Engineer: How does an antibody grip a surface made of small polar side chains, scattered charges and a run of prolines, whose backbone nitrogens cannot donate hydrogen bonds? That is the problem at this site on a BON domain-containing protein from Niabella.

The target is: MIAFAAFVFALPACKGKSDADIKKDVDTKLATNPDFSGLTSDVKDGAVTITGTVKDDATKTAVDPAVKEVKGVKSVINEATVPPPPPPRLLQQPTA

The starting antibody Fv is: VH: QVQLKESGPGLVAPSQSLSITCTVSGFSLTKYIVNWIRQPPGKGLEWLGMINRYGSTNYNSALKSRLSITKDNSKSQVFLKMNSLQTDDTARYYCARPDEGLKSPRLLAYWGQGTLVTVSA VL: DIQMTQTTSSLSASLGDRVTISCRASHDIGYYLNWYQQKPDGTLKLLIYYAYYLYSGVPSRFSGSGSGTDYSLTISNLEQEDVATYFCQQSAKKLATFGGGTKLEIK

This is the structural model for those sequences.
Amino acid sequence: MIAFAAFVFALPACKGKSDADIKKDVDTKLATNPDFSGLTSDVKDGAVTITGTVKDDATKTAVDPAVKEVKGVKSVINEATVPPPPPPRLLQQPTA
Amino acid sequence: QVQLKESGPGLVAPSQSLSITCTVSGFSLTKYIVNWIRQPPGKGLEWLGMINRYGSTNYNSALKSRLSITKDNSKSQVFLKMNSLQTDDTARYYCARPDEGLKSPRLLAYWGQGTLVTVSA
Amino acid sequence: DIQMTQTTSSLSASLGDRVTISCRASHDIGYYLNWYQQKPDGTLKLLIYYAYYLYSGVPSRFSGSGSGTDYSLTISNLEQEDVATYFCQQSAKKLATFGGGTKLEIK
């Protein structure tokens, strides 16, 4: 008879969040704010890297505290991008 | 230098699974995201999903239940699997990569040539 | 989801012409509008990113314009190599969506 009890004690009982669990919760947090809808997260050893696009610098700055609220997040690397301003010729009136 | 090339089965029967390999060169999969896009004949482009540098994935929600994207960094290969094929999954399938300087995961600067997959009885 | 509409599915023009291809988004996409060229053999390349900026190696006869929900690609001095289908794409959201394409032919 194979003792099933020998396999039970090998399972971790109460551990902190895995990186996959942290990513799930970060993605849920990002989904609650439509301004963050262009963002993608990745998690390694509790360090969260955010990439993708936001509309402006204020939105970019708001990402870090929102992600830090998620339990298990140890650090945030914010690589979100903001579009450059339109080229100067688009601010000029057409000439005749 | 940056190159992506798709290799797939060509013809697949309905209800079967599709497997396509994207082989990359000129860059490391540990540093760049790869996207998958398809184009049914005579139609537009549909984004399928992506895999980031750490192996995390995002999928088109309409197809999520049937898609799996994985990779092997050491072989420079990204894999697309799609289950439960229907005839309307007939398309040219592309892999594509963003430009490093722009850091936008969905801005597709480099494309493979695409591979045609026909789903037919 | 953001829907992208290119109401003109095909367009015929002469060499040397100026052509304009339109693209409309269902929601404001904040200049996150990109243009791609698909040659008849299926080859795709990025032409314009963030509505206005030419990607590396793209001829200056291509230009982009627009804001909010309405965007355009202009090709001046049309050349035979410009025979292609042109797609707009929004990259503002996780789900990147493309317009239906505009096929450009030389008559």

Analyst: Every structure here is modelled, and each effect on binding comes from computation rather than experiment. H: and L: mark the heavy and light chains, each numbered sequentially, and target residues have no prefix. Initially, CDR-H2 meets D42 and E79, while light-chain tyrosines line the prolines from P83 to P87.

Engineer: L:Y53 lies against P84 and P87 and hydrogen-bonds to the P85 backbone. What happens to binding with Y to I at position L:53?

Analyst: Predicted binding stays put, so the starting design remains the current lead. Isoleucine only grazes P84, but neighbouring L:Y52 picks up the bond to P85, which may compensate.

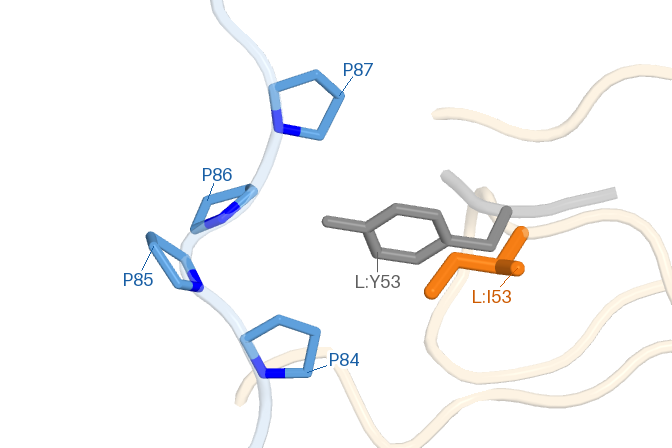
Y to I at position L:53 beside P84 to P87, with the old side chain gray, the new one orange and target residues blue. Only one of the repeated predictions is pictured each time, with dashes for its possible hydrogen bonds; the text follows the consensus of the predictions, so the two can differ.

Engineer: Does Y to F at position L:53, removing only the hydroxyl, hold the target more tightly?

Analyst: Seemingly not; the modelled grip is similar, and tyrosine stays. Phenylalanine covers P84 and P87 without bonding to P85, suggesting that this hydrogen bond adds little.

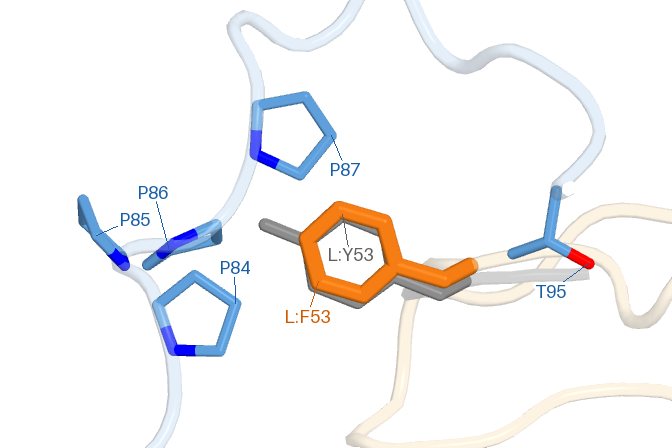
Y to F at position L:53, with target prolines P84 to P87.

Engineer: H:M50 in CDR-H2 just brushes T40. Is it correct that M to R at position H:50 outperforms the current lead?

Analyst: No, it is predicted to underperform and is dropped. Its pose is too uncertain to read contacts from, though a long, charged side chain may be hard to accommodate here.

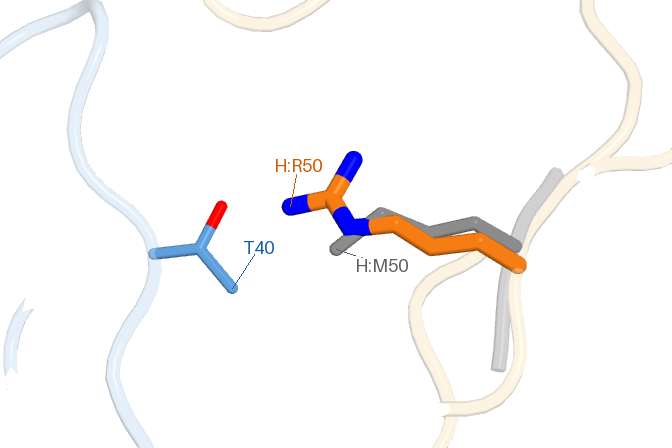
M to R at position H:50 near T40, with the variant laid onto the earlier design's pose.

Engineer: Assume Y to I at position L:52, where the CDR-L2 ring rests on P87 and L90 of the target. Is binding predicted to drop?

Analyst: Yes, it is, so tyrosine stays. No reliable pose emerges, and I can only suggest that a branched side chain covers the proline less well than a flat ring.

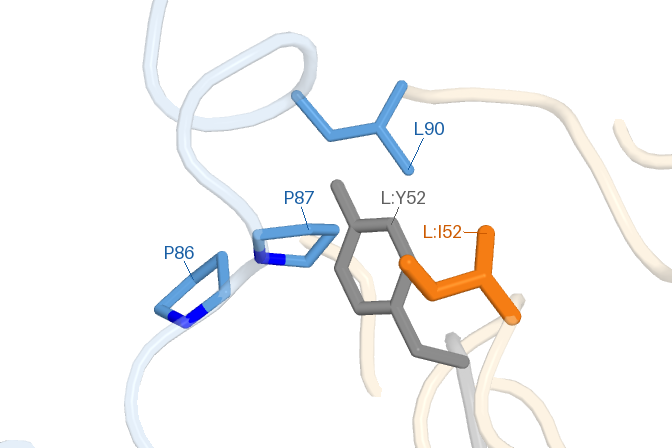
Y to I at position L:52, with target residues P86, P87 and L90.

Engineer: H:Y54 in CDR-H2 leans on D42 and K44. What does Y to F at position H:54 do?

Analyst: Predicted binding increases, and this design becomes the current lead. The ring keeps D42 and trades K44 for T49, while H:N52 stops packing against D42. Without its hydroxyl, the ring may settle more comfortably beside threonine's methyl group.

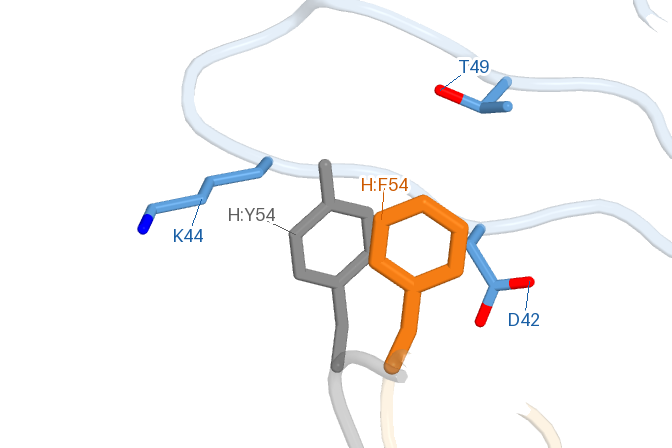
Y to F at position H:54, with D42, K44 and T49.

Engineer: L:A92 in CDR-L3 bonds to T53 through its backbone. Does A to Y at position L:92 give a tighter hold?

Analyst: Seemingly yes, by the prediction, and the mutation is carried forward. The backbone bond survives, the ring lies against K55, and L:D28 gains a salt bridge to that lysine. The ring probably covers lysine's hydrocarbon stem while leaving its charged tip available.

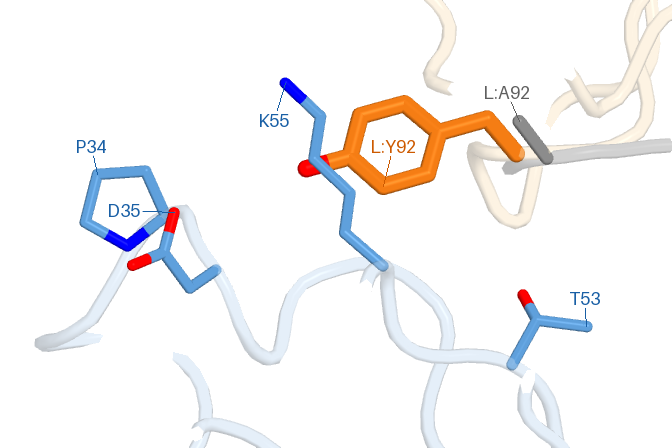
A to Y at position L:92, with P34, D35, T53 and K55.

Engineer: H:S104 in CDR-H3 lightly touches T53 and T81. Is it fair to say that S to N at position H:104 beats the current lead?

Analyst: No, its computed binding is weaker, so serine stays. Asparagine grazes only T53, and a hydrogen bond that the current lead makes from H:N58 to T40 disappears. The cost may therefore be indirect.

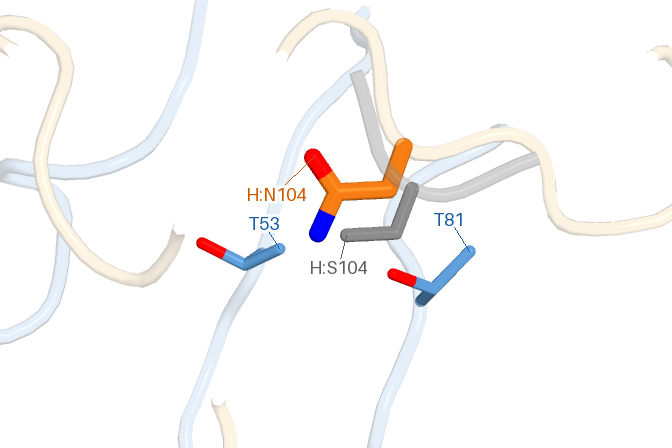
S to N at position H:104, with T53 and T81.

Engineer: H:R53 in CDR-H2 forms a salt bridge with E79. With R to K at position H:53, is binding expected to fall?

Analyst: Yes, it is expected to fall, and arginine is kept. Lysine still pairs with E79, but the H:N58 bond to T40 is lost. Charge alone seems insufficient; arginine's broad, flat end group may position the loop better.

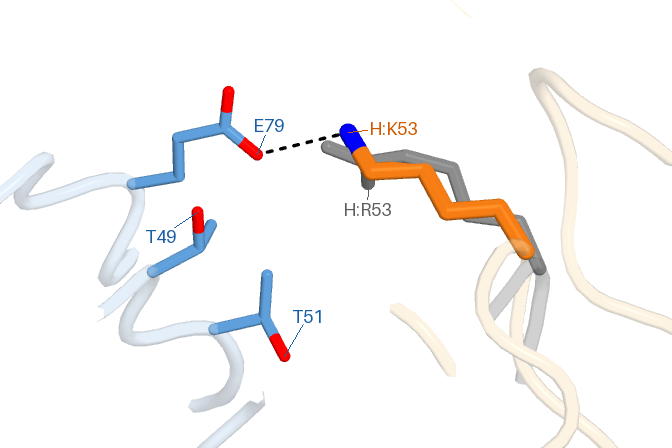
R to K at position H:53, with T49, T51 and E79.

Engineer: H:L102 in CDR-H3 scarcely reaches T81. What follows from L to I at position H:102?

Analyst: Modelled binding increases, making this the current lead. Isoleucine has no consistent contact with the target, so contacts don't explain the gain. Branching nearer the backbone might steady the loop.

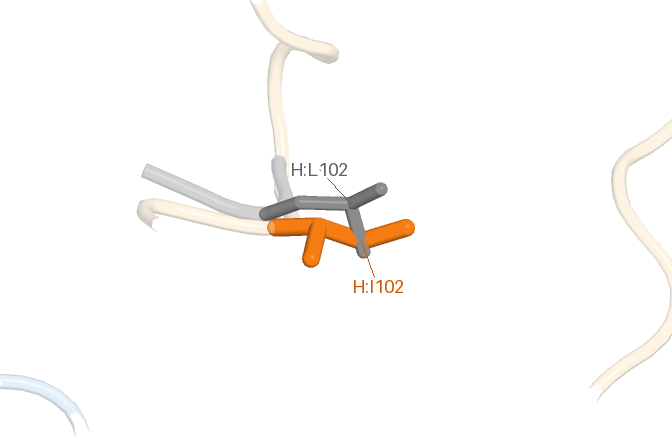
L to I at position H:102, with no target residue close enough to draw.

Engineer: H:N58 in CDR-H2 has that hydrogen bond to T40. Does N to E at position H:58 tighten the grip?

Analyst: Seemingly not; the predicted grip loosens, and asparagine stays. Glutamate makes only glancing contact with T40. It is longer and its charged side chain cannot donate a hydrogen bond, either of which could spoil the pairing.

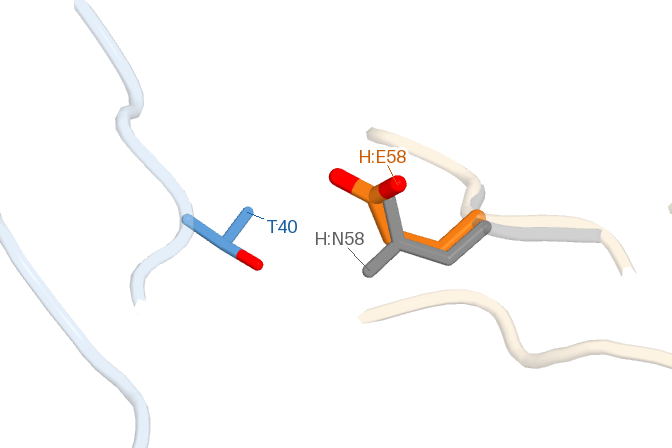
N to E at position H:58, beside T40.

Engineer: In the same loop, H:N52 hydrogen-bonds to D42. Does N to F at position H:52 outperform the current lead?

Analyst: No, predicted performance is on par, and it isn't adopted. The pose shifts, with the ring against T40 and D42. The backbones of H:R53 and H:F54 now bond to D42, and H:S56 meets K23. However, H:F54 leaves T49, H:N58 loses its bond to T40, and L:D28 loses a backbone bond to K55. Gains and losses appear to cancel.

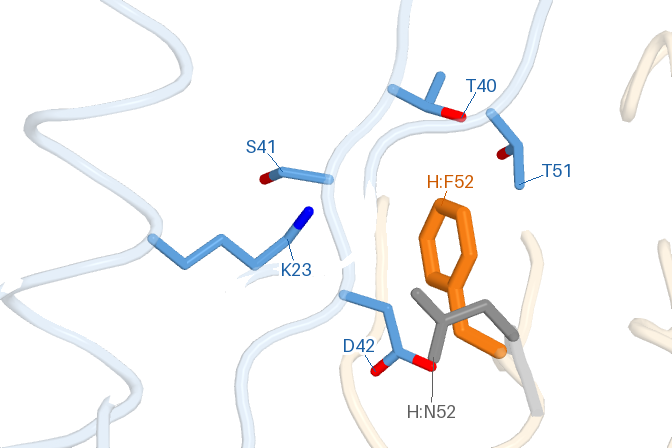
N to F at position H:52 near K23, T40 and D42, with the old binder laid onto the new pose.

Engineer: H:S56 also hydrogen-bonds to D42. Assuming S to R at position H:56, is binding predicted to drop?

Analyst: Yes, a drop is predicted, so serine remains. Arginine forms a salt bridge with D42 but also presses against the positive K23, and the H:N58 bond to T40 goes. Repulsion and that lost bond plausibly outweigh the new pairing.

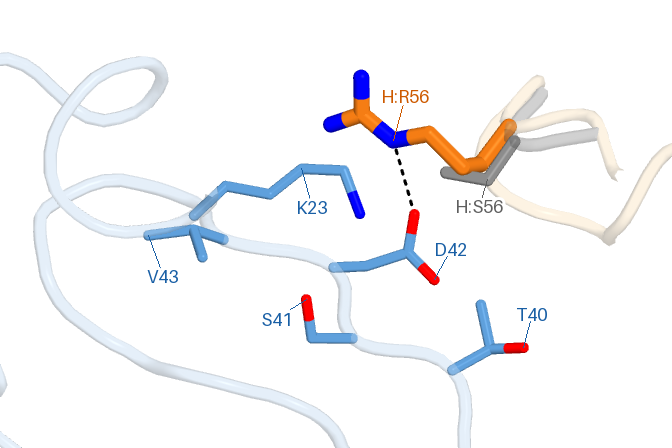
S to R at position H:56, with K23, T40 and D42.

Engineer: L:D28 in CDR-L1 holds K55 through a salt bridge and a backbone hydrogen bond. What happens with D to G at position L:28?

Analyst: Computed binding decreases, and the design is set aside. Glycine makes no lasting target contact. The likely cost is giving up both interactions with nothing in return, perhaps with a floppier loop as well.

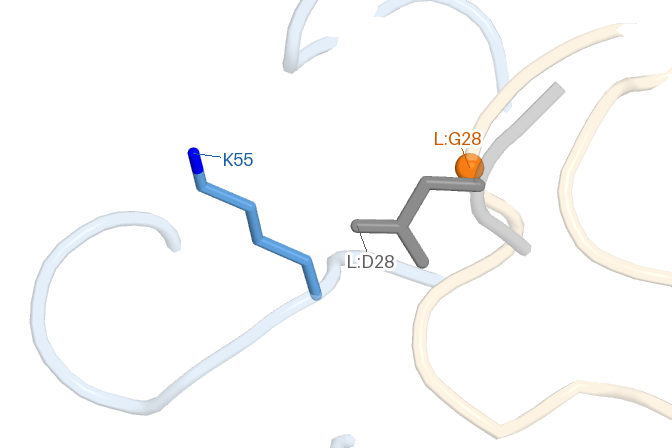
D to G at position L:28, with K55.

Engineer: Nearby, L:G30 only skims K55. Does G to Y at position L:30 hold on more tightly?

Analyst: Seemingly yes, in the model, and it becomes the current lead. Tyrosine rests against K55, although L:D28 loses both its bonds to that residue. A second ring on this lysine, alongside L:Y92, appears to be worth more than the polar contacts it displaces.

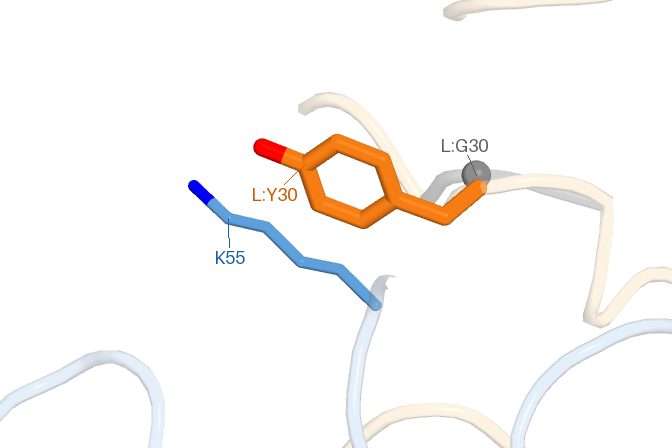
G to Y at position L:30, with K55.

Engineer: H:S104 now brushes only T53. On this background, does S to N at position H:104 outperform the current lead?

Analyst: No, it is predicted to be on par, so serine stays. Asparagine grazes T53 and T81, and this time the H:N58 bond to T40 is not lost. That may be why the earlier penalty is absent: a mutation's effect can depend on its background.

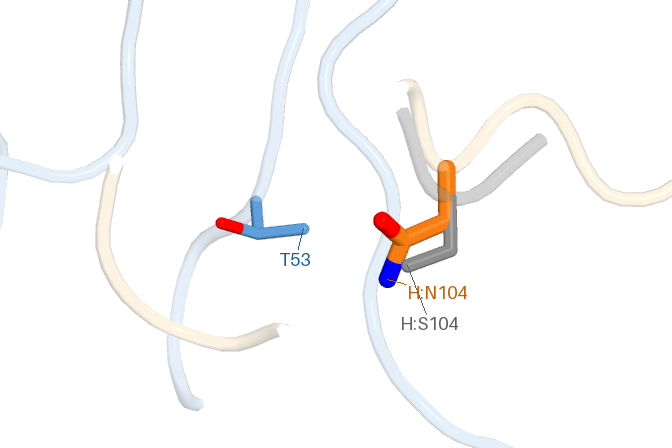
S to N at position H:104, beside T53.

Engineer: Suppose Y to F at position L:30, where the ring sits on K55. Is binding expected to drop?

Analyst: No, it is expected to stay level, and tyrosine is retained. Phenylalanine covers K55 too, which suggests that the ring matters more than the hydroxyl.

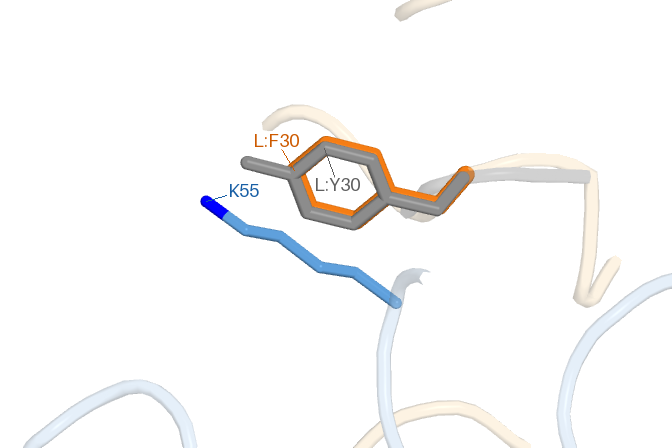
Y to F at position L:30, beside K55.

Engineer: What does S to G at position H:104 do, removing the side chain that brushes T53?

Analyst: Predicted binding stays put, as does the current lead. Glycine lightly touches T81, and neighbouring H:K103 comes to rest against that threonine. The serine side chain seems to contribute little, or the new contact offsets its loss.

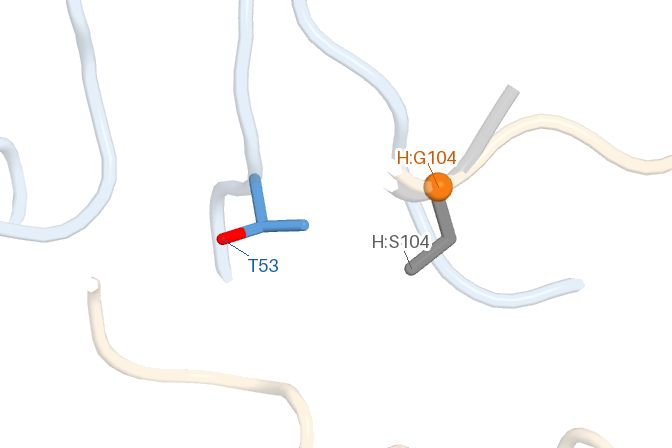
S to G at position H:104, beside T53.

Engineer: L:S91 in CDR-L3 now has only faint contact with T53. Does S to K at position L:91 strengthen the hold?

Analyst: Seemingly not; the modelled grip loosens, and serine stays. Lysine still only grazes T53, while H:P105 leaves G52, H:R106 loses its bond to T53, and H:N58 loses its bond to T40. Its bulk or charge probably disturbs how the heavy chain sits.

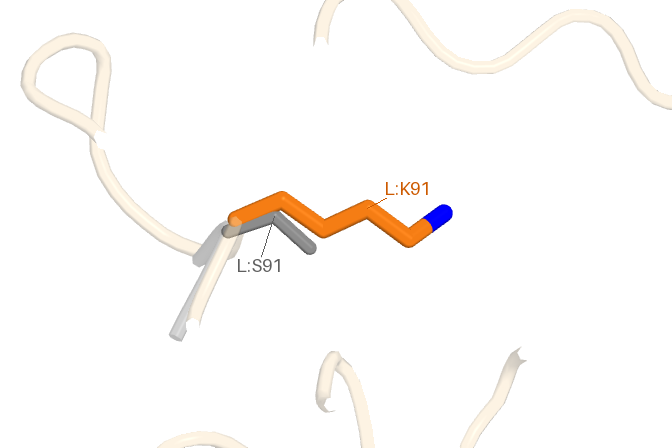
S to K at position L:91, with no target residue near enough to draw.

Engineer: Which design comes out best overall?

Analyst: The one combining Y to F at position H:54, L to I at position H:102, G to Y at position L:30 and A to Y at position L:92. It is predicted to bind far better than the start, with a confidently modelled interface.

Its sequence is: VH: QVQLKESGPGLVAPSQSLSITCTVSGFSLTKYIVNWIRQPPGKGLEWLGMINRFGSTNYNSALKSRLSITKDNSKSQVFLKMNSLQTDDTARYYCARPDEGIKSPRLLAYWGQGTLVTVSA VL: DIQMTQTTSSLSASLGDRVTISCRASHDIYYYLNWYQQKPDGTLKLLIYYAYYLYSGVPSRFSGSGSGTDYSLTISNLEQEDVATYFCQQSYKKLATFGGGTKLEIK

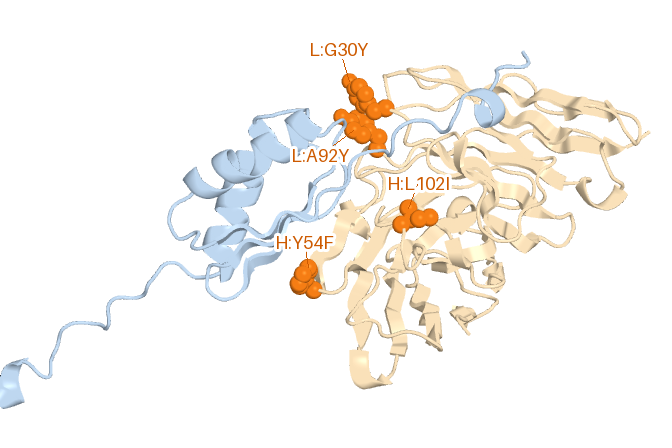
The whole final complex, with the target pale blue, the binder pale orange and side chains that differ from the start as orange spheres.

Engineer: So what does this target want from a binder?

Analyst: On the light chain, the predictions favor aromatic rings. L:Y31, L:Y32, L:Y50, L:Y52 and L:Y53 line the prolines, with L:Y32 also bonding to the backbones of V54 and T81. Position L:53 tolerates isoleucine or phenylalanine, whereas L:52 prefers tyrosine to isoleucine. K55 is best served by tyrosine at L:92 and either tyrosine or phenylalanine at L:30.

On the heavy chain, they favor compact polar partners, H:N52 and H:S56 for D42 and H:N58 for T40, although H:52 also accepts phenylalanine in a shifted pose. They prefer arginine at H:53 for E79, phenylalanine at H:54 beside T49 and, for unclear reasons, isoleucine at H:102.

They argue against long, positive side chains at H:50, H:56 and L:91, glutamate at H:58, and removing a partner of K55 without supplying another.